Side-chain swaps in a minibinder against a DUF4325 domain-containing protein

The target is a DUF4325 domain-containing protein from Pseudomonadota, possibly a single domain of it, with the sequence: MDVIRVVQDFHPRPAGRYPADGEGNGTTFRERFLLPALRNRTPVVVDLDGAPGYPSSFLEEAFGGLVREQVKPEVIREFLKFKYSQPGFKRYERRIWEHIDRASMVSN

Its site combines loop-rich stretches, where glycine and proline are common, with a helical face rich in arginine. The binder has 86 residues and starts as: DALTVEDRIFRALDPAQDRAVRRLRRELRRRGFSRREVRRRIYAFVVALLPLQQAIARAVGDVPEALRLFRRRARRLARRYLRRDV

Backbone model:
Amino acid sequence: MDVIRVVQDFHPRPAGRYPADGEGNGTTFRERFLLPALRNRTPVVVDLDGAPGYPSSFLEEAFGGLVREQVKPEVIREFLKFKYSQPGFKRYERRIWEHIDRASMVSN
Amino acid sequence: DALTVEDRIFRALDPAQDRAVRRLRRELRRRGFSRREVRRRIYAFVVALLPLQQAIARAVGDVPEALRLFRRRARRLARRYLRRDV
């Protein structure tokens, strides 16, 4: 089981969708950290703590993009988990699942 | 688990943030900033909007008021990113 600490392992200020937007972008996070684990059906825990917050476009690209990359939503729900202790960070996990669900509806 | 007023405010601010970002991007392009400079400035602006959203969601208990305050504050913040010496 991998624990991915967004701030420590990826970027202290995640934002943007694509590499051209900046190094903390959602495509790079998805490709480097999420897809390898989920395609191998390896449990992965994403630790959200330490960031100033998570822009909605970053979350949509990183996590909604999993569906566009053909990871089945049931695989995502089984193997992807979140960890956080900062007040109000539950809203980011809620938004992540909303993005995944919305992307699944569009794929139909 | 019911959404709090704070959560409803955060959700309402998402489209308002998107509009503020589009407005700043258009103005940067109109002023002749390169594509790379536009992207860098937009990235910094989006990051700077996070504490603003959080402060507004904590301070007001009303979605229309939060939207009015966000639009005003985001417009003020955006001016910082139009200056060539930033």

Binder helix 1 faces target Arg91, Arg94, Arg95 and Glu98, while helix 2 lies across the target stretches from His11 to Gly24 and Pro52 to Pro55. Every structure and binding effect described here is predicted by computation, and none is measured. Each mutant is made from, and compared with, the best design so far, called the parent.

With p.Phe10Tyr + p.Tyr43Ser, computed binding goes down sharply. In the parent, Phe10 on helix 1 rests against target Arg91, and Tyr43 on helix 2 hydrogen-bonds to the backbone of target Arg13, Ala15 and Gly24. The mutant cannot be placed reliably. Serine is probably too short to replace that tyrosine, though the swaps are not separated.

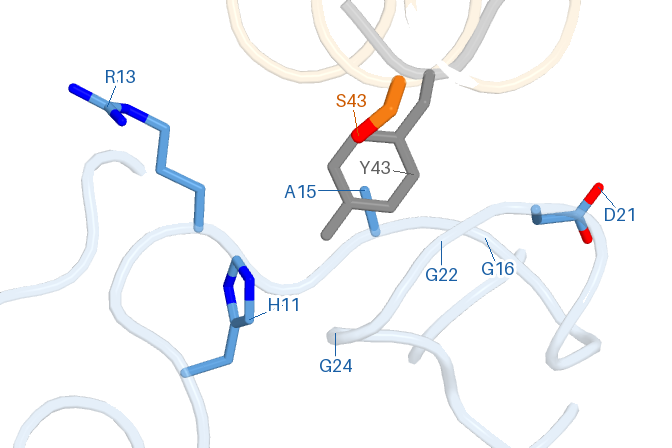
The p.Tyr43Ser swap (old side chain gray, new orange) with target His11, Arg13, Ala15, Gly16, Asp21, Gly22 and Gly24 (blue). Each close-up shows one of several predicted models, with close polar atoms joined by dashes; a bond that most other predictions lack is treated as absent in the text.

The helix 1 mutant p.Glu6Asp + p.Arg11Lys comes out far behind in the prediction. Binder Glu6 and Arg11 form salt bridges with target Arg91 and Glu98, respectively, whereas the mutant finds no dependable position. Both charges are preserved, so side-chain reach or shape may matter at one position or both.

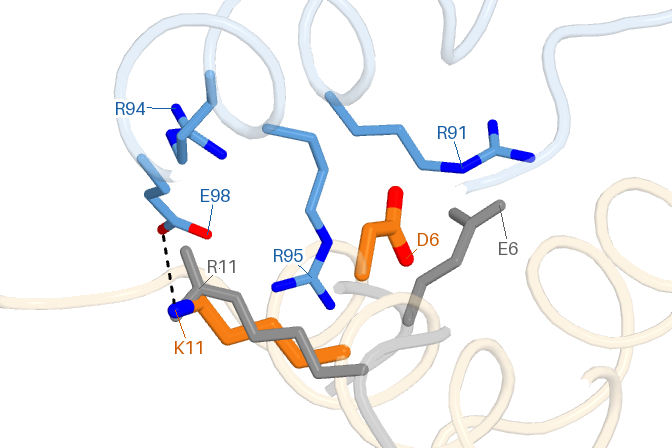
The p.Glu6Asp + p.Arg11Lys swaps with target Arg91, Arg94, Arg95 and Glu98.

On helix 2, p.Val46His + p.Arg58Ala is predicted to improve binding and becomes the parent. Binder Val46 touches target Pro55, while histidine instead meets target Gly16 and Asp21. The binder shifts, and its Glu6 and Asp7 gain salt bridges to target Arg95 as its Asp14 loses that pairing. Position 58 has no lasting contact before or after, which makes histidine the likelier contributor without proving it.

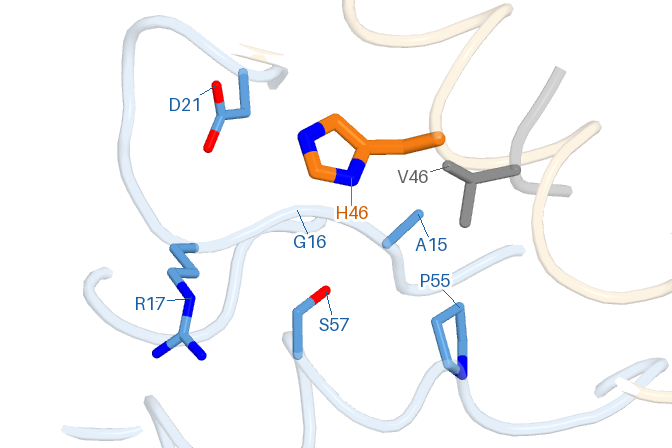
The p.Val46His swap with target Ala15, Gly16, Arg17, Asp21, Pro55 and Ser57.

With p.His46Ile + p.Leu50Val, the modelled interface deteriorates greatly. Isoleucine trades histidine's contacts for target Ala15 and Pro55. A turn further along helix 2, valine keeps leucine's contacts with target Gly53 and Pro55 but misses Tyr54. Salt bridges from binder Asp1 to target Lys90 and binder Glu6 to target Arg95 also disappear.

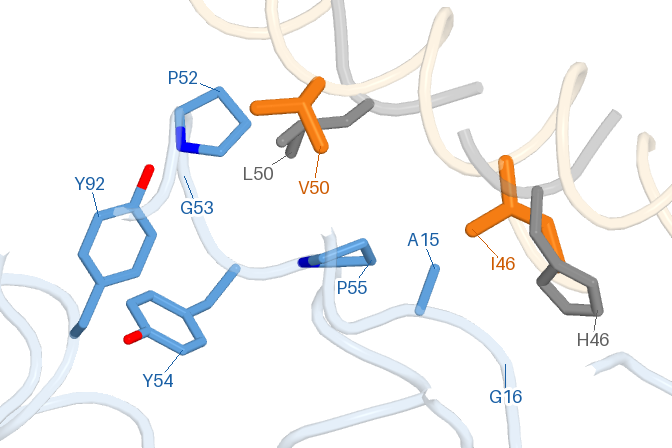
The p.His46Ile + p.Leu50Val swaps with target Ala15, Gly16, Pro52 to Pro55 and Tyr92.

The helix 2 mutant p.Arg39Tyr is much less likely to bind, by the model. Both side chains lie against target Ala20 and Gly22, but the hydrogen bond to the target backbone moves from Pro19 to Glu23. Arginine's flexibility and positive charge may suit this acidic stretch better than a rigid ring.

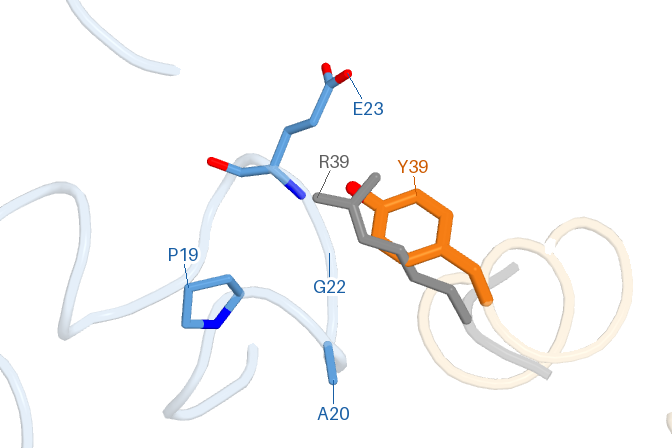
The p.Arg39Tyr swap with target Pro19, Ala20, Gly22 and Glu23.

On helix 1, p.Asp18His is predicted to impair binding severely. In this parent, Asp18 forms a salt bridge with target Arg17. A bulkier, largely neutral histidine would lose that attraction, which may be why the mutant has no trustworthy placement.

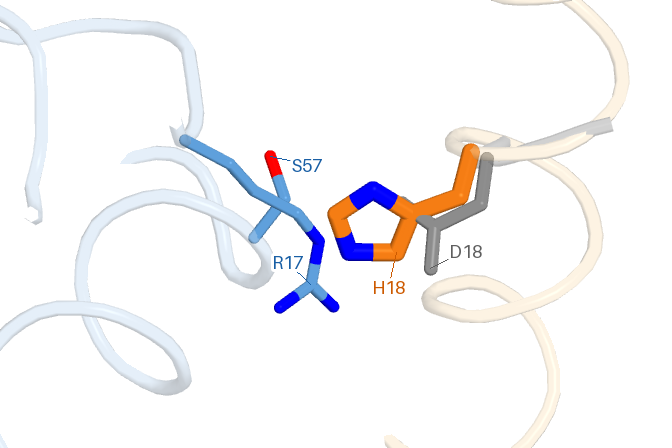
The p.Asp18His mutant, overlaid on the parent's pose, with target Arg17 and Ser57.

For p.Phe10Glu + p.Arg39Ala, computed binding goes down steeply. Glutamate keeps phenylalanine's contact with target Arg95 and adds salt bridges to target Arg91 and Arg95. Alanine, however, loses the hydrogen bond to target Pro19 and only grazes target Ala20 and Asp21. Either swap could be responsible, and new charge pairs evidently do not guarantee a predicted gain.

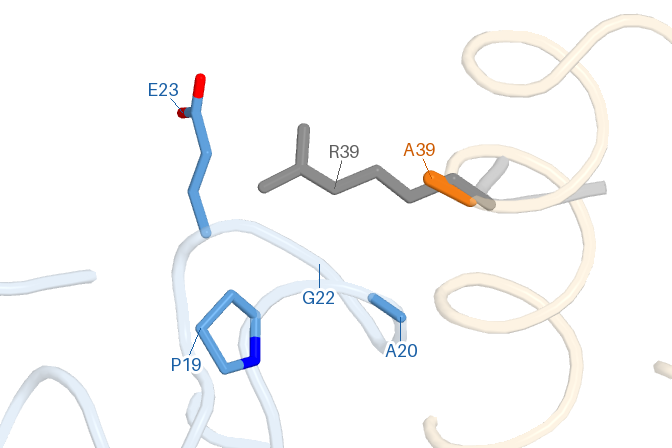
The p.Arg39Ala swap with target Pro19, Ala20, Gly22 and Glu23.

With p.Ile42Thr on helix 2, the modelled interface improves, and this mutant becomes the parent. Isoleucine presses against target Asp21, whereas threonine makes no persistent contact. Binder Arg39 gains a hydrogen bond to the backbone of target Ala20, binder Phe10 returns to target Arg91, and target Arg95 pairs with binder Asp14 instead of Glu6 and Asp7. Removing a hydrophobic group from beside a carboxylate may let the neighboring residues settle better.

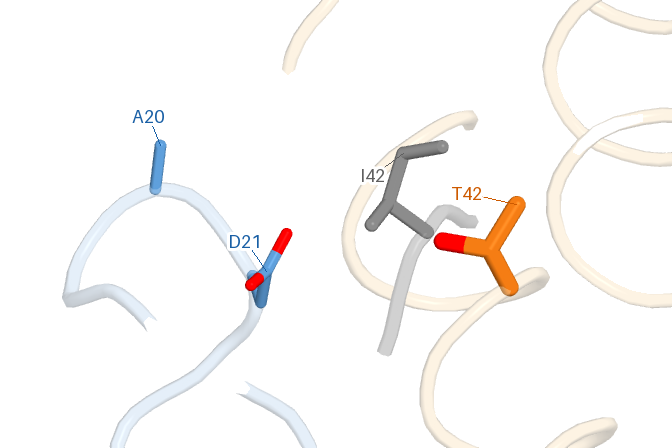
The p.Ile42Thr swap with target Ala20 and Asp21.

Alone, p.Leu50Val leaves computed binding about level and is not kept. Valine loses target Pro52 but still covers target Gly53 and Pro55, which apparently suffices. This points to p.His46Ile as the costly part of the earlier pair, although the parent has since changed.

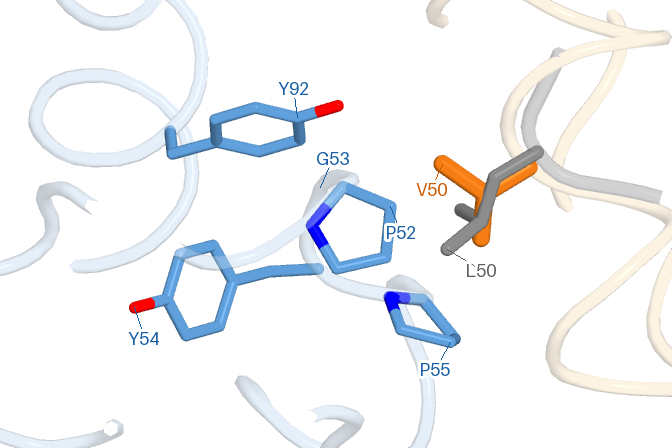
The p.Leu50Val swap with target Pro52 to Pro55 and Tyr92.

The helix 3 mutant p.Arg71Glu roughly ties in the prediction, so the parent stays. Neither side chain engages the target consistently, which probably explains why reversing the charge matters so little.

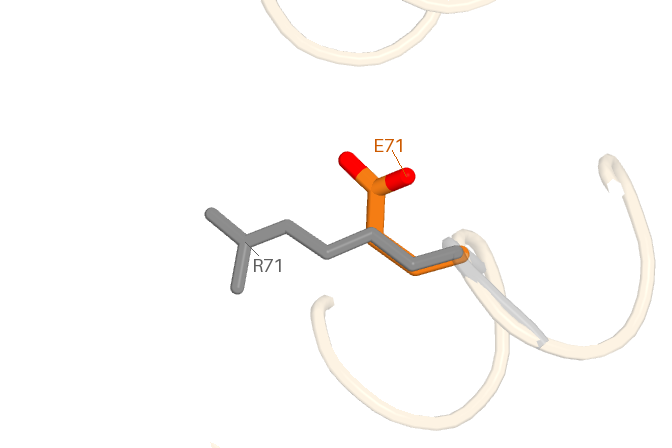
The p.Arg71Glu swap, with no target residue near enough to draw.

The pair p.Arg11Lys + p.Tyr43Phe makes the design far less likely to bind, by the model. In the parent, Arg11 pairs with target Glu98, and Tyr43 nestles among target His11, Ala15, Gly22 and Gly24 while hydrogen-bonding to the loop backbone. The mutant yields no reliable arrangement. Losing the tyrosine hydroxyl is a plausible cause, but Lys11 also appeared in an earlier unplaced mutant and may contribute.

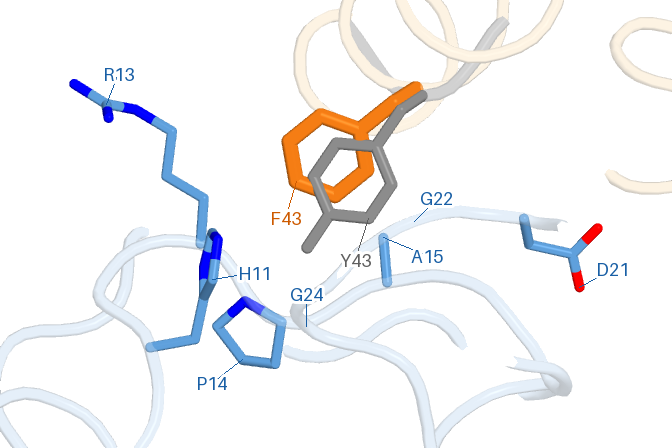
The p.Tyr43Phe swap, overlaid on the parent's pose, with target His11, Arg13 to Ala15, Asp21, Gly22 and Gly24.

With p.Leu50Phe, the modelled interface deteriorates markedly. The ring adds target Tyr54 to leucine's contacts, but the binder shifts. Its Glu6, Asp7 and Arg11 lose their salt bridges to target Arg91, Arg94 and Glu98, respectively. Extra bulk on helix 2 seems to pull helix 1 out of register.

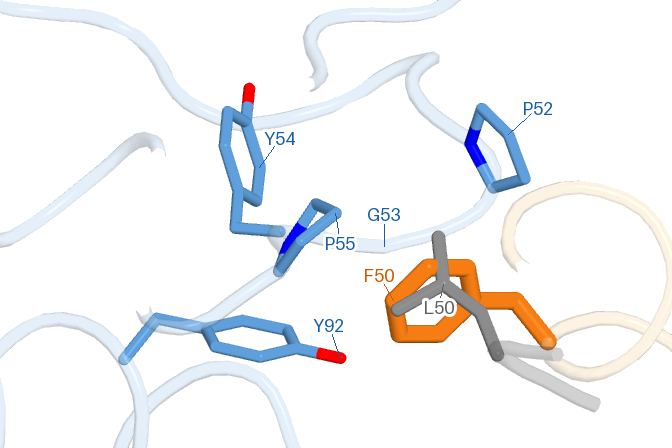
The p.Leu50Phe swap with target Pro52 to Pro55 and Tyr92.

The mutant p.Leu50Tyr falls far behind in the prediction. Tyrosine covers target Pro52 to Pro55 as phenylalanine does, the binder again moves, and the same salt bridges break. The hydroxyl offers no rescue, suggesting that the ring itself is the difficulty.

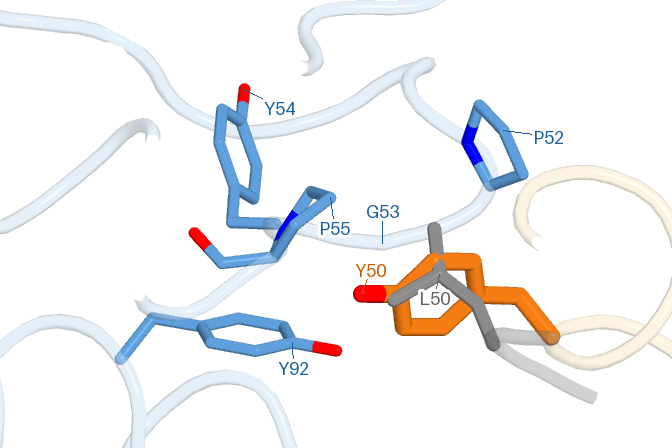
The p.Leu50Tyr swap with target Pro52 to Pro55 and Tyr92.

The swap p.Tyr43Asn is predicted to impair binding greatly. Asparagine merely brushes target Gly16 and Asp21, giving up tyrosine's packing and its hydrogen bonds to the backbone of target Arg13, Ala15 and Gly24. The binder shifts and sheds the same helix 1 salt bridges. Polarity without the long ring appears insufficient to anchor this loop.

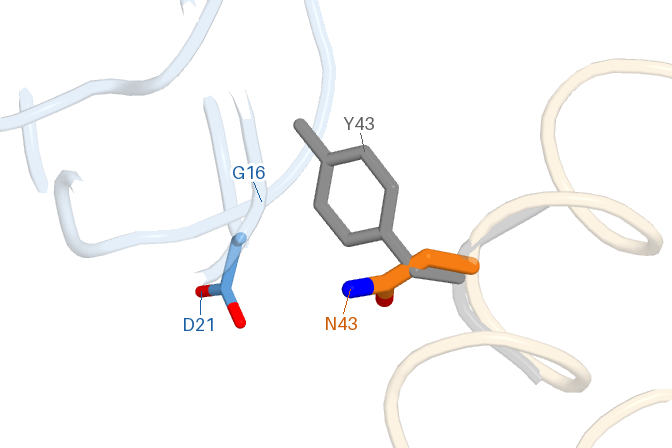
The p.Tyr43Asn swap, with the parent overlaid on the new pose, near target Gly16 and Asp21.

For p.Asp18Leu + p.Leu50Thr, computed binding drops a long way. Leucine loses aspartate's faint contact with target Ser57, and threonine lies against target Gly53 to Pro55 without reaching Pro52. Binder Arg39 also loses its hydrogen bonds to target Pro19 and Ala20. Removing the acid or adding polarity to the packing patch could each be costly.

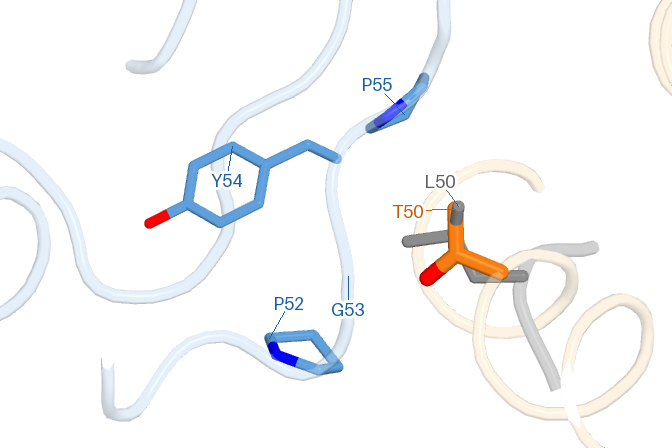
The p.Leu50Thr swap with target Pro52 to Pro55.

The single swap p.Asp18Ala comes out far behind in the prediction. Alanine gives up the glancing contact with target Ser57, and binder Arg39 loses its hydrogen bond to target Ala20. These small changes do not explain so large an effect, but every replacement tried at position 18 is consistent with a need for the acid.

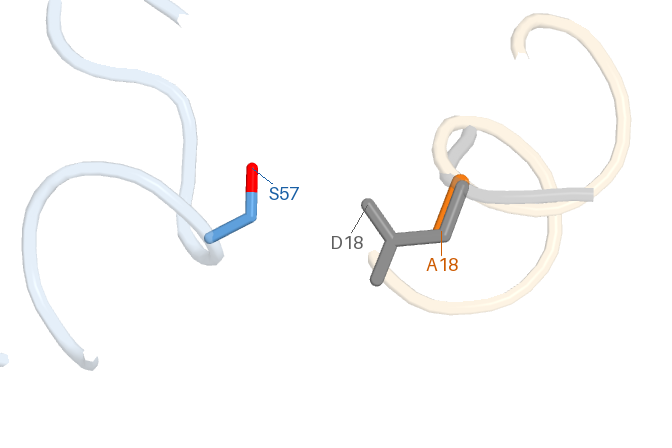
The p.Asp18Ala swap with target Ser57.

With p.Gln17Ala on helix 1, computed binding goes up, and the swap is kept. Glutamine only skims target Pro55, alanine has no regular contact, and binder Arg11 gains packing against target Glu98. The contacts explain little, though alanine may stabilize the helix or relieve crowding.

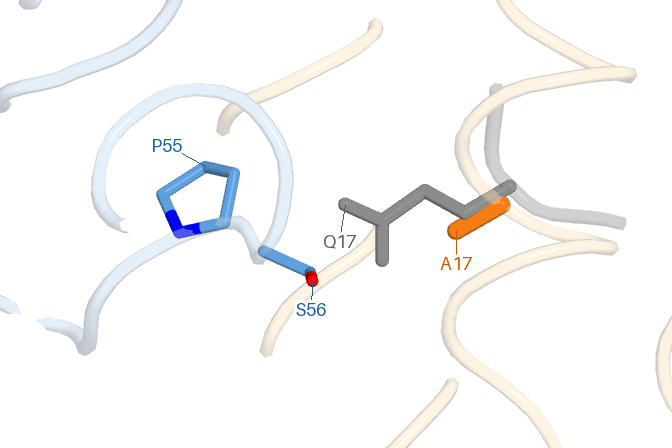
The p.Gln17Ala swap with target Pro55 and Ser56.

The best design overall carries p.Gln17Ala + p.Ile42Thr + p.Val46His + p.Arg58Ala. It comes out far ahead of the start in the prediction, with a confidently modelled interface. Its sequence is: DALTVEDRIFRALDPAADRAVRRLRRELRRRGFSRREVRRRTYAFHVALLPLQQAIAAAVGDVPEALRLFRRRARRLARRYLRRDV

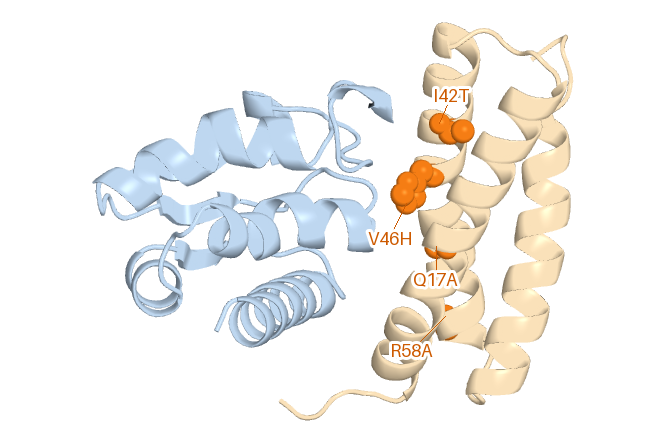
The whole final complex, with the target pale blue, the binder pale orange and side chains that differ from the start as orange spheres.

The predictions favor a binder whose helix 2 grips the target's exposed backbone. That means tyrosine at position 43 for target Arg13, Ala15 and Gly24, and arginine at 39 for target Pro19. Position 50 suits a modest aliphatic side chain, leucine or valine, against target Gly53 and Pro55. Threonine is preferred to isoleucine at 42, and histidine is probably preferred at 46, although it was never tested alone.

On helix 1, the predictions favor alanine at 17 and aspartate at 18, which ends up hydrogen-bonded to target Ser57. The best design also keeps Glu6, Asp7 and Asp14 opposite the target's arginines, Phe10 against target Arg91 and Tyr92, and Arg11 paired with target Glu98, though no swap isolates their roles. By the model, the changes to avoid are shortening binder Tyr43, replacing binder Arg39 or Asp18, placing an aromatic ring at 50, and shortening the charged side chains at 6 and 11 together.